User: The target is a YwgA family protein from Bacillota.

Target sequence: MYENIYSLLKLMHSVNSICGRKKFQKIVKILQNFGFPFEQRFVFHLYGPYSQELQNDIDMMVEAGLLKENFDGAYTYEINREKAEEVIDYLEKNKMVSTVFPEKSDLIRELNEQEPSFLELVSTIIYLSEMGYEREKIREKIRELKSHLFDRYDDAINFIEELERKYKKQP

Starting minibinder: MKLPGKNATTPAERKAVEFLNKYAILKRFRAEGLTPEEAYRQYRRYRKQRGLADVTREQFARLMR

Backbone model:
């Protein structure tokens, strides 16, 4: 029941703030691929992976004062750490979640340091790979559908491979 | 396991419970496919039964998008 909201609280508690609605979406999608316990369902938009379920969860956190949403040319989200800790502690004390949130704050920080457009590219590559598309087909799709981002395609591939080396467990 | 809110004793625990109860009921309404108007009416009955603070129609509509 509460695993997704718990995971969002833990994420925001570790990073403190995220600048951009699209960035928030892409970070969660990438973390999901890296084994973080997010169960929001993502669908493929023309402009990359998107989850309405995630947006609903974010909006509820803003309404409750767990997140402060500010608009200054772009949306920003800042955690209320004290309120977040109160909800996290209640969930843990009463054993309302069984999920373990990975202790990979460096991965979260590396993602949060990136520009939203770069994370759009990265998350799109990851999403298409999860759907079973071969690397060359993904390259073609990016060239056609996201031509304004295509010049960073090789950088995105390298970034994904380095993250996988650092943060994914090997057999 | 006790239901949320039955043994919340501090203001912090009560606030956490209010959020968690609102979260759970809204997820259920979306899963049931209720119309916005029916969902709002059921939410208002639910929160009254639980002794929770009200929410405006506008706040509710934003949460149920």
């Amino acid at each position: 029941m509460y695993e997704n909201i718990y995971s969002l609280l833990k994420l925001m508690h570790s990073v403190n703030s995220i600048c951009g609605r699209k960035k928030f979406q892409k970070i969660v999608k990438i973390l999901q691929n890296f084994g973080f316990p997010f169960e929001q369902r993502f669908v493929f938009h023309l402009y990359g992976p998107y989850s309405q379920e995630l947006q609903n969860d974010i909006d509820m956190m803003v309404e409750a004062g767990l997140l402060k949403e500010n608009f200054d040319g772009a949306y920003t989200y800042e955690i209320n750490r004290e309120k977040a800790e109160e909800v996290i502690d209640y969930l843990e004390k009463n054993k309302m979640v069984s999920t373990v949130f990975p202790e990979k704050s460096d991965l979260i920080r590396e993602l949060n340091e990136q520009e939203p457009s770069f994370l759009e590219l990265v998350s799109t590559i990851i999403y298409l790979s999860e759907m079973g598309y071969e690397r060359e087909k993904i390259r073609e799709k990016i060239r056609e559908l996201k031509s304004h981002l295509f010049d960073r395609y090789d950088d995105a591939i390298n970034f994904i491979e380095e993250l996988e080396r650092k943060y994914k467990k090997q057999p | 396991m006790k239901l949320p809110g039955k043994n919340a004793t501090t203001p912090a625990e009560r606030k956490a419970v209010e959020f968690l109860n609102k979260y759970a009921i809204l997820k259920r309404f979306r899963a049931e496919g209720l119309t916005p108007e029916e969902a709002y009416r059921q939410y208002r009955r639910y929160r009254k039964q639980r002794g929770l603070a009200d929410v405006t129609r506008e706040q509710f509509a934003r949460l149920m998008r």

Expert: All structures and binding effects here come from computation, not measurement.

User: The first design has L20I, K27A, R30M and L63I. The binder's Leu20 rests against target Tyr2, Val87, Tyr90 and Leu91, Lys27 grazes Met1, Asn4 and Glu53, Arg30 meets Asn56, and Leu63 touches Met60 and Glu63. Would ordering this give me a better binder?

Expert: No, a far worse one is predicted, with no reliable placement on the target. Isoleucine branches near the backbone and may fit Leu20's hydrophobic site poorly, though any of the mutations could be responsible. The starting sequence remains the working design.

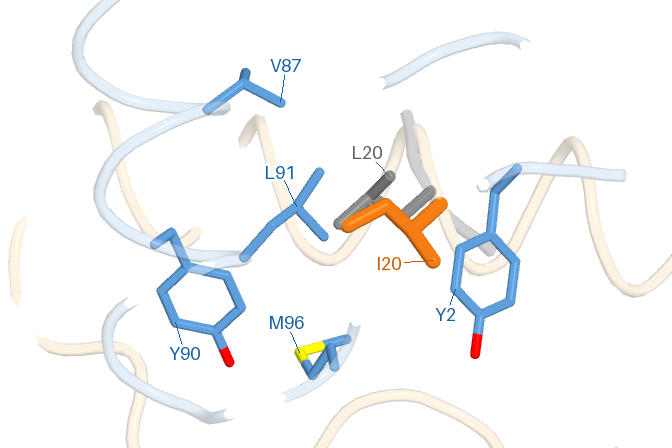
L20I is shown by target Tyr2, Val87, Tyr90 and Leu91, with the old side chain gray, the new one orange and the target's residues blue. Each close-up shows one of several predicted models, with close polar atoms joined by dashes; the text follows the consensus of the predictions, so the two can differ.

User: Are A12L, Y23L, L26F and Q59E favourable together? Ala12 touches target Glu86, Leu26 touches Met60, and Gln59 has no steady partner. Tyr23 lies against target Tyr2, Ile5, Asp57 and Met60, hydrogen-bonding to Asp57.

Expert: No, they are predicted to be highly unfavourable, and the binding position becomes uncertain. Leucine cannot make Tyr23's hydrogen bond, which is one plausible cause among several.

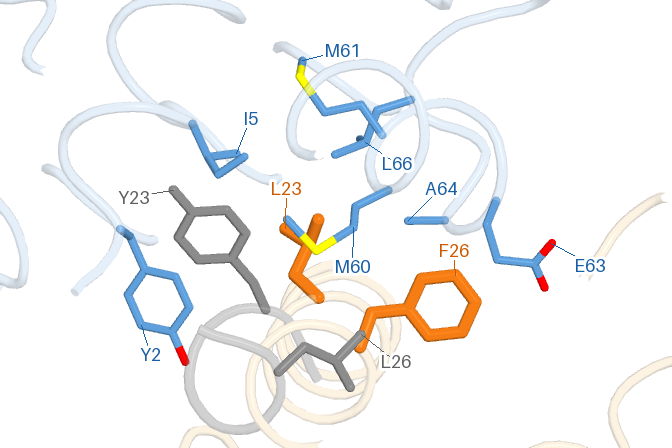
Y23L and L26F are shown near target Tyr2, Ile5, Met60 and Glu63.

User: Gly51 sits in a binder loop with no lasting target contact. After G51I, does the binder attach better?

Expert: Yes, it is predicted to attach better, and G51I enters the working design. Ile51 has no steady partner either, so contacts don't explain the gain. Replacing a flexible glycine might restrain the loop.

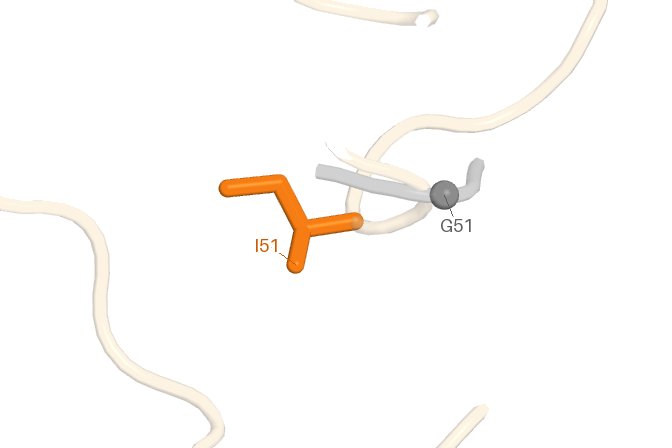
G51I is shown with the old binder laid onto the new pose and no target residue close enough to draw.

User: Next come A12N, A16F, A24I and L26W, all in the first helix. Ala12 touches target Glu86, Ala16 meets Val87 and Tyr90, Ala24 meets Met1 and Tyr2, and Leu26 meets Met60. True or false: this outperforms the working design.

Expert: False, it is predicted to underperform badly, and no dependable complex emerges. Every mutation adds bulk to the binding face, which may keep the helix from settling against the target.

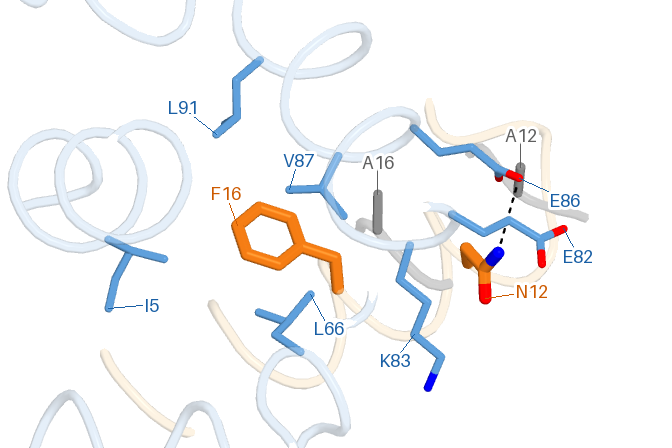
A16F and A12N are shown near target Leu66, Lys83, Glu86 and Val87.

User: Would I regret ordering A12T, E13D, Y23L and K27F? Ala12 touches target Glu86, and Glu13 leans on Tyr90 and forms a salt bridge with Lys93. Tyr23 has its hydrogen bond to Asp57, while Lys27 only skims Met1, Asn4 and Glu53.

Expert: Probably, as predicted binding gets much worse and the binder finds no clear position. Losing Tyr23 is again a suspect, although the mutations cannot be separated.

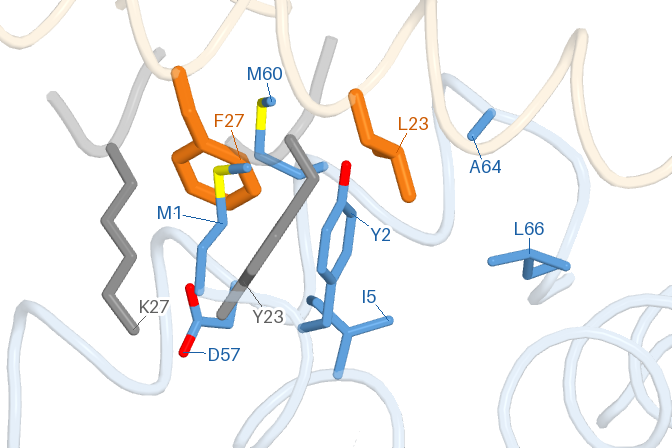
Y23L and K27F are shown near target Met1, Tyr2, Ile5, Asp57 and Met60.

User: Ala16 faces target Val87 and Tyr90, and Ala24 faces Met1 and Tyr2. Do A16V and A24F make this a weaker binder?

Expert: Yes, far weaker by prediction, with no trustworthy pose. Both add hydrophobic surface, but at least one of these sites probably lacks room for it. Valine also favours a helix less than alanine does.

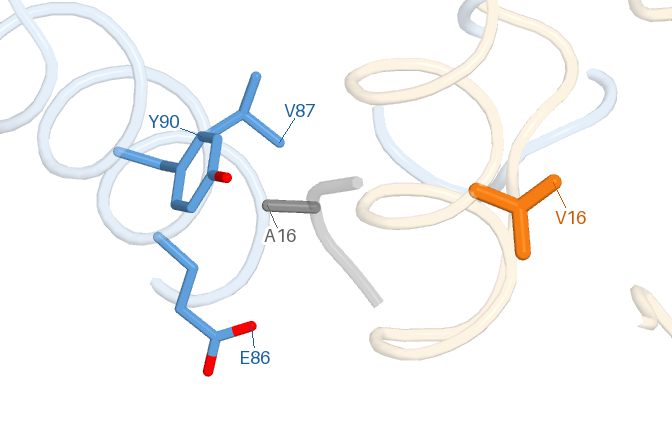
A16V is shown by target Glu86, Val87 and Tyr90, with the variant laid onto the earlier design's pose.

User: Would P4T, G5K, A12V and Y23K give me a better binder? In the opening loop, Pro4 touches target Met96 and Gly5 brushes Tyr90. Ala12 meets Glu86, and Tyr23 sits among Tyr2, Ile5, Asp57 and Met60.

Expert: No, the prediction is much worse and leaves the placement unresolved. Lysine could in principle pair with Asp57, but it puts a charge among hydrophobic residues and lacks the ring's broad surface. The other mutations may also contribute.

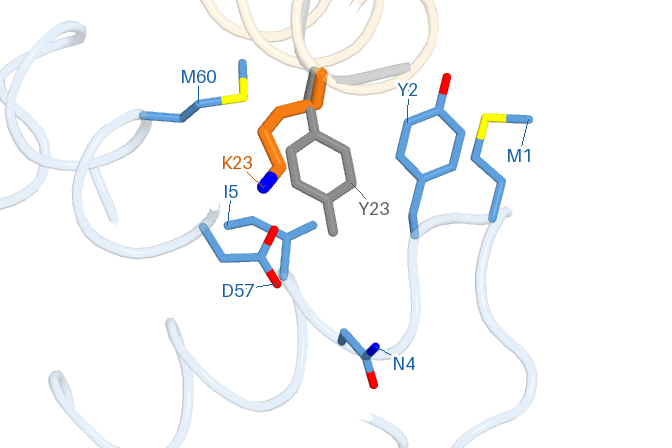
Y23K is shown by target Tyr2, Ile5, Asp57 and Met60, with the variant laid onto the earlier design's pose.

User: Is the combination K15R, K22Q, R30K and R65A favourable? Lys15 has no steady contact. Lys22 touches target Met60 and forms a salt bridge with Glu63, Arg30 rests on Asn56, and Arg65 just reaches Asn56.

Expert: Yes, it is predicted to be favourable, and all of it joins the working design. Arg15 forms a salt bridge with target Glu86, Lys30 keeps the Asn56 contact, and Gln22 and Ala65 have no steady partners. The unchanged Lys27 gains a salt bridge with target Asp57. These new pairings with acidic residues may help, but this design alone credits no single mutation.

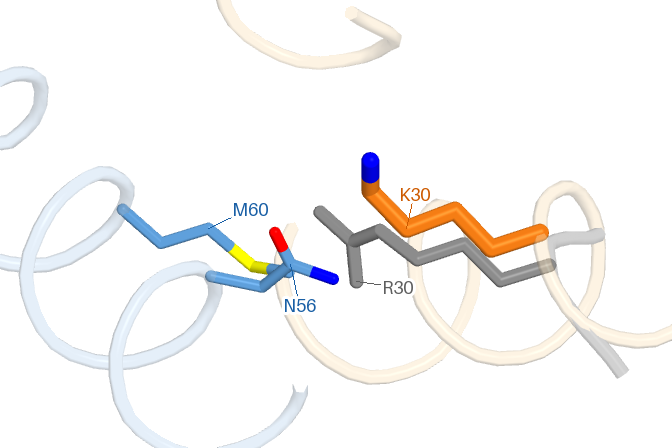
R30K is shown beside target Asn56 and Met60.

User: Tyr23 and Lys27 now both engage target Asp57 and Met60, and Tyr23 also meets Tyr2 and Ile5. After Y23A and K27E, does the binder attach better?

Expert: No, it is predicted to attach far less well. Ala23 retains only Met60, Glu27 merely brushes Met1, and the binder's Ala24 loses target Tyr2. Removing the ring probably leaves a gap, while glutamate offers a like charge to Asp57, which loses both its hydrogen bond and its salt bridge.

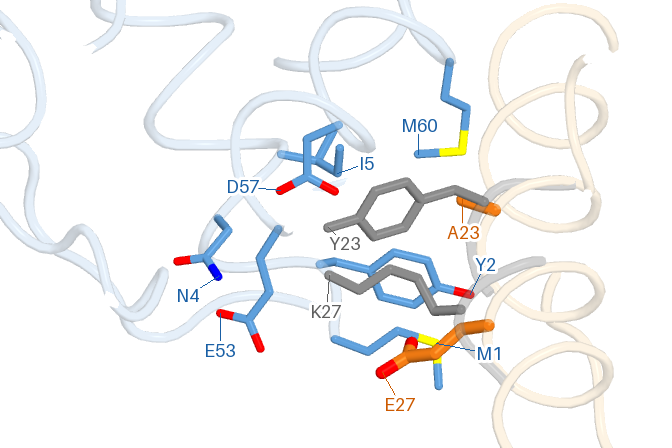
Y23A and K27E are shown near target Met1, Tyr2, Ile5, Asp57 and Met60.

User: In the working design, Pro4 touches target Tyr2 and Met96, and Tyr23 has its usual partners, including Asp57. True or false: P4F with Y23L would outperform it.

Expert: False, it is expected to fall far short. Phe4 keeps proline's contacts and adds Tyr90. Leu23 still reaches Tyr2, Ile5 and Met60 but loses Asp57, and Ala24 loses Tyr2. This suggests hydrophobic contact alone is not enough at position 23, though P4F may share the blame.

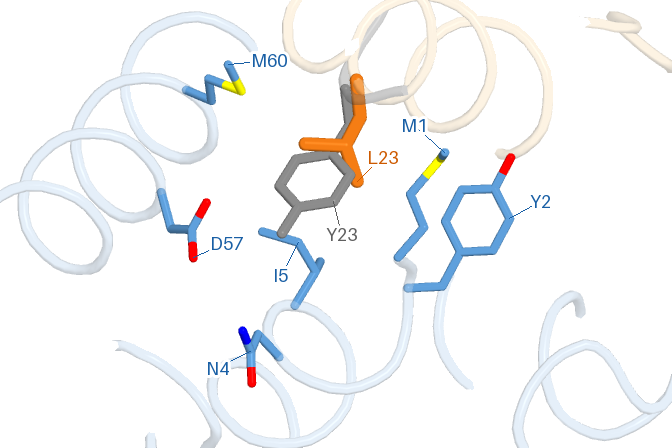
Y23L is shown among target Tyr2, Ile5, Asp57 and Met60.

User: Gln22 has no steady target contact. Would I regret Q22K, which restores the original lysine?

Expert: Probably, since predicted binding gets worse. Lys22 regains its salt bridge with target Glu63, so the contacts don't explain the loss. An exposed salt bridge may barely repay the cost of shedding water and ordering a long side chain. Gln22 stays.

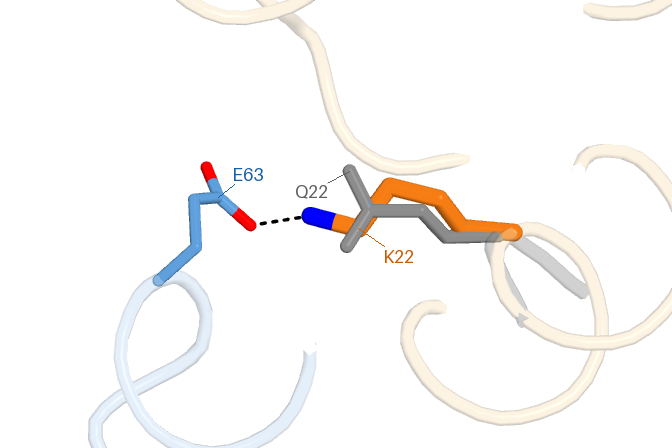
Q22K is shown beside target Glu63.

User: Glu13 rests on target Tyr90 and pairs with Lys93, while Arg50, in a loop, has no regular partner. Do E13D and R50N weaken the binder?

Expert: No, it is predicted to be stronger, and the working design takes both. Asp13 keeps the same contacts with a shorter side chain, and Asn50 has no steady contact, so the cause is unclear. E13D also appeared in a much poorer design, which shows how little a group's outcome can say about each member.

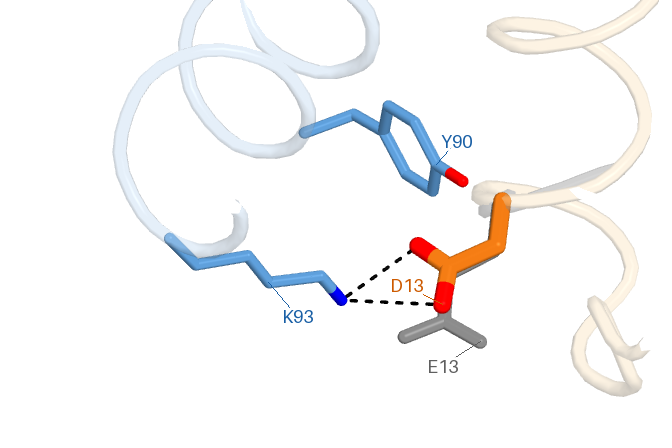
E13D is shown beside target Tyr90 and Lys93.

User: Pro4 currently touches target Met96. Would P4L give me a better binder?

Expert: No, a roughly equivalent one is predicted, so Pro4 stays. Leu4 also touches Met96, and the binder's Asn7 gains hydrogen bonds to target Tyr90 and Asn94. Those may simply replace bonds to water, or be offset by a looser loop.

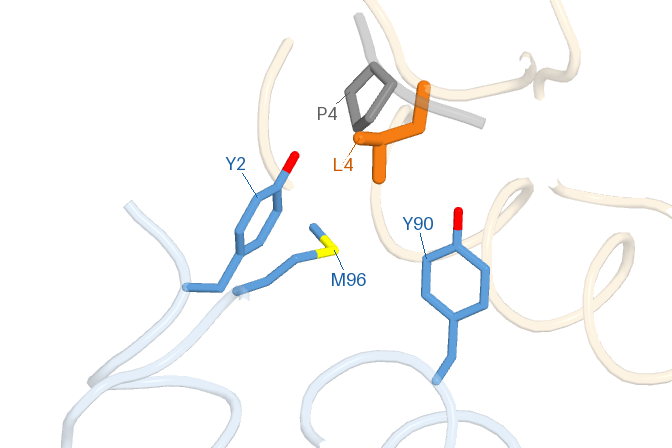
P4L is shown near target Tyr2, Tyr90 and Met96.

User: Are R15K, Y23L, A31P and Q59E favourable? Arg15 pairs with target Glu86, Tyr23 hydrogen-bonds to Asp57, and Ala31 has no steady contact. Gln59, in the third helix, now touches and hydrogen-bonds to target Glu63.

Expert: No, they are computed to be very unfavourable, with no credible binding position. Besides the loss of Tyr23, proline can break the first helix, and Glu59 would put a negative charge beside Glu63. Any of these could matter, as could R15K.

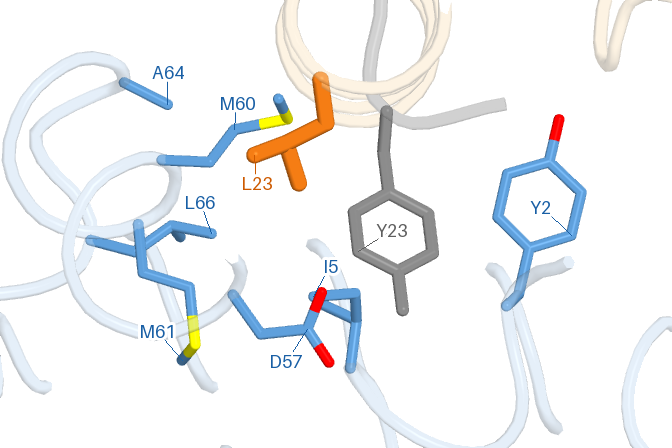
Y23L is shown near target Tyr2, Ile5, Asp57 and Met60.

User: Lys30 lies against target Asn56. After K30R, does the binder attach better?

Expert: No, predicted attachment is about as before, and Lys30 stays. Arg30 also touches Asn56, so either long basic side chain seems to suit. Lys27 loses its salt bridge with target Asp57, which suggests that this bridge contributes little.

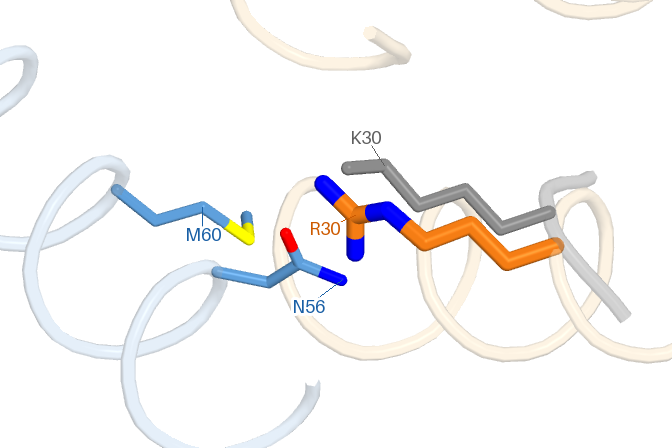
K30R is shown beside target Asn56 and Met60.

User: Pro4 touches target Met96, Ala12 touches Glu86, Ala16 meets Val87 and Tyr90, and Lys30 meets Asn56. True or false: P4V, A12L, A16I and K30M would outperform the working design.

Expert: False, the prediction is far poorer, and the binder shifts. Val4 meets target Tyr90, Leu12 meets Glu86 and Tyr90, Ile16 meets Leu66, Lys83 and Val87, and Met30 grazes Arg41. Lys27 gains a salt bridge with Glu53, and Leu20 a backbone hydrogen bond to Tyr2. However, Asp13 loses Tyr90 and Lys93, while Arg15 loses Glu86 and ends up near the like-charged Lys83. Bulk at positions 12 and 16 may push the helix out of place.

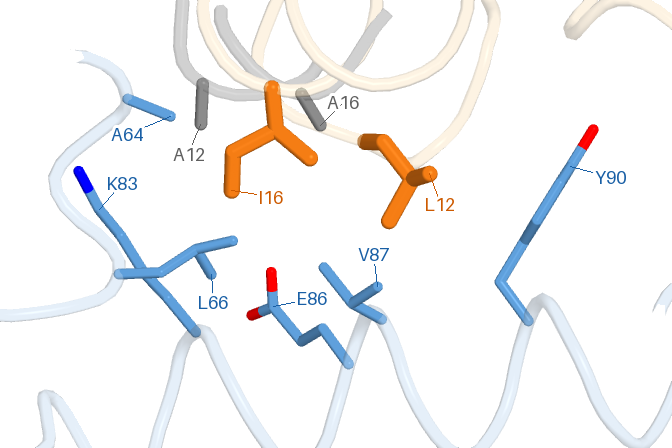
A16I and A12L are shown near target Leu66, Lys83, Glu86, Val87 and Tyr90, with the old binder laid onto the new pose.

User: The binder's Met1 brushes the target's Met1, and Arg15 forms its salt bridge with Glu86. Would I regret M1V with R15K?

Expert: Probably, because predicted binding is worse. Val1 has no steady contact, and Lys15 only grazes Glu86. Arginine's longer reach and broad charged tip likely suit this pairing better, although M1V may play a part.

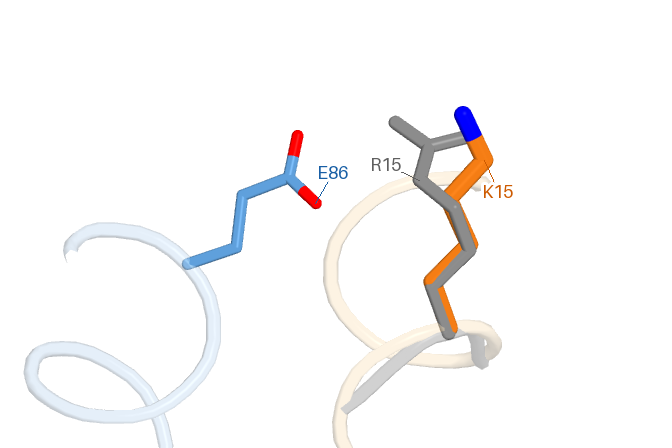
R15K is shown beside target Glu86.

User: Which design is best overall?

Expert: The working design, with E13D, K15R, K22Q, R30K, R50N, G51I and R65A. It is predicted to bind far better than the start, with a confidently modelled interface.

Final sequence: MKLPGKNATTPADRRAVEFLNQYAILKRFKAEGLTPEEAYRQYRRYRKQNILADVTREQFARLMA

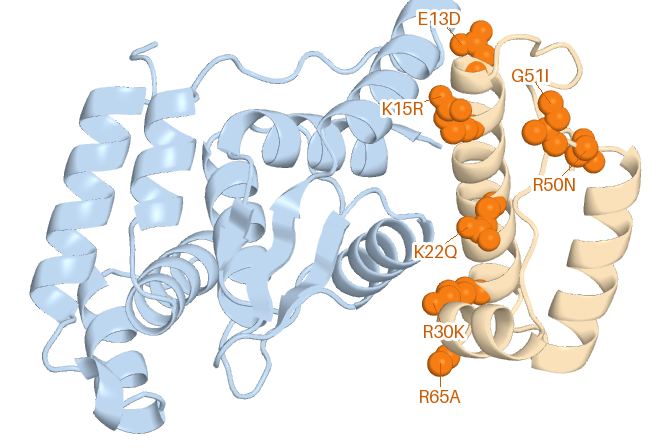
The final complex is shown with the target pale blue, the binder pale orange and the side chains that differ from the start as orange spheres.

User: What does this target want from a binder?

Expert: The predictions favour a first helix with a closely fitting hydrophobic centre. Phe19 covers target Ile5, Met61, Ala64, Leu66 and Val87, and Leu20 meets Tyr2, Val87, Tyr90 and Leu91. Tyr23 combines a ring against Tyr2, Ile5 and Met60 with a hydrogen bond to Asp57. Val17, Leu26 and the third helix's Leu63 extend this surface, while positions 12, 16 and 24 appear to want small alanines.

Around that centre, they favour aspartate at 13 for target Lys93, arginine at 15 for Glu86, and glutamine over lysine at 22. Lys27 faces target Asp57, and Gln59 and Arg62 engage Glu63. Position 30 accepts lysine or arginine, position 4 accepts proline or leucine, and isoleucine beats glycine at 51 without a steady target contact.

They argue against replacing Tyr23, enlarging those alanines, or placing acids opposite target Asp57 and Glu63, though each was tested only alongside other mutations. An added salt bridge or hydrogen bond does not by itself ensure better predicted binding.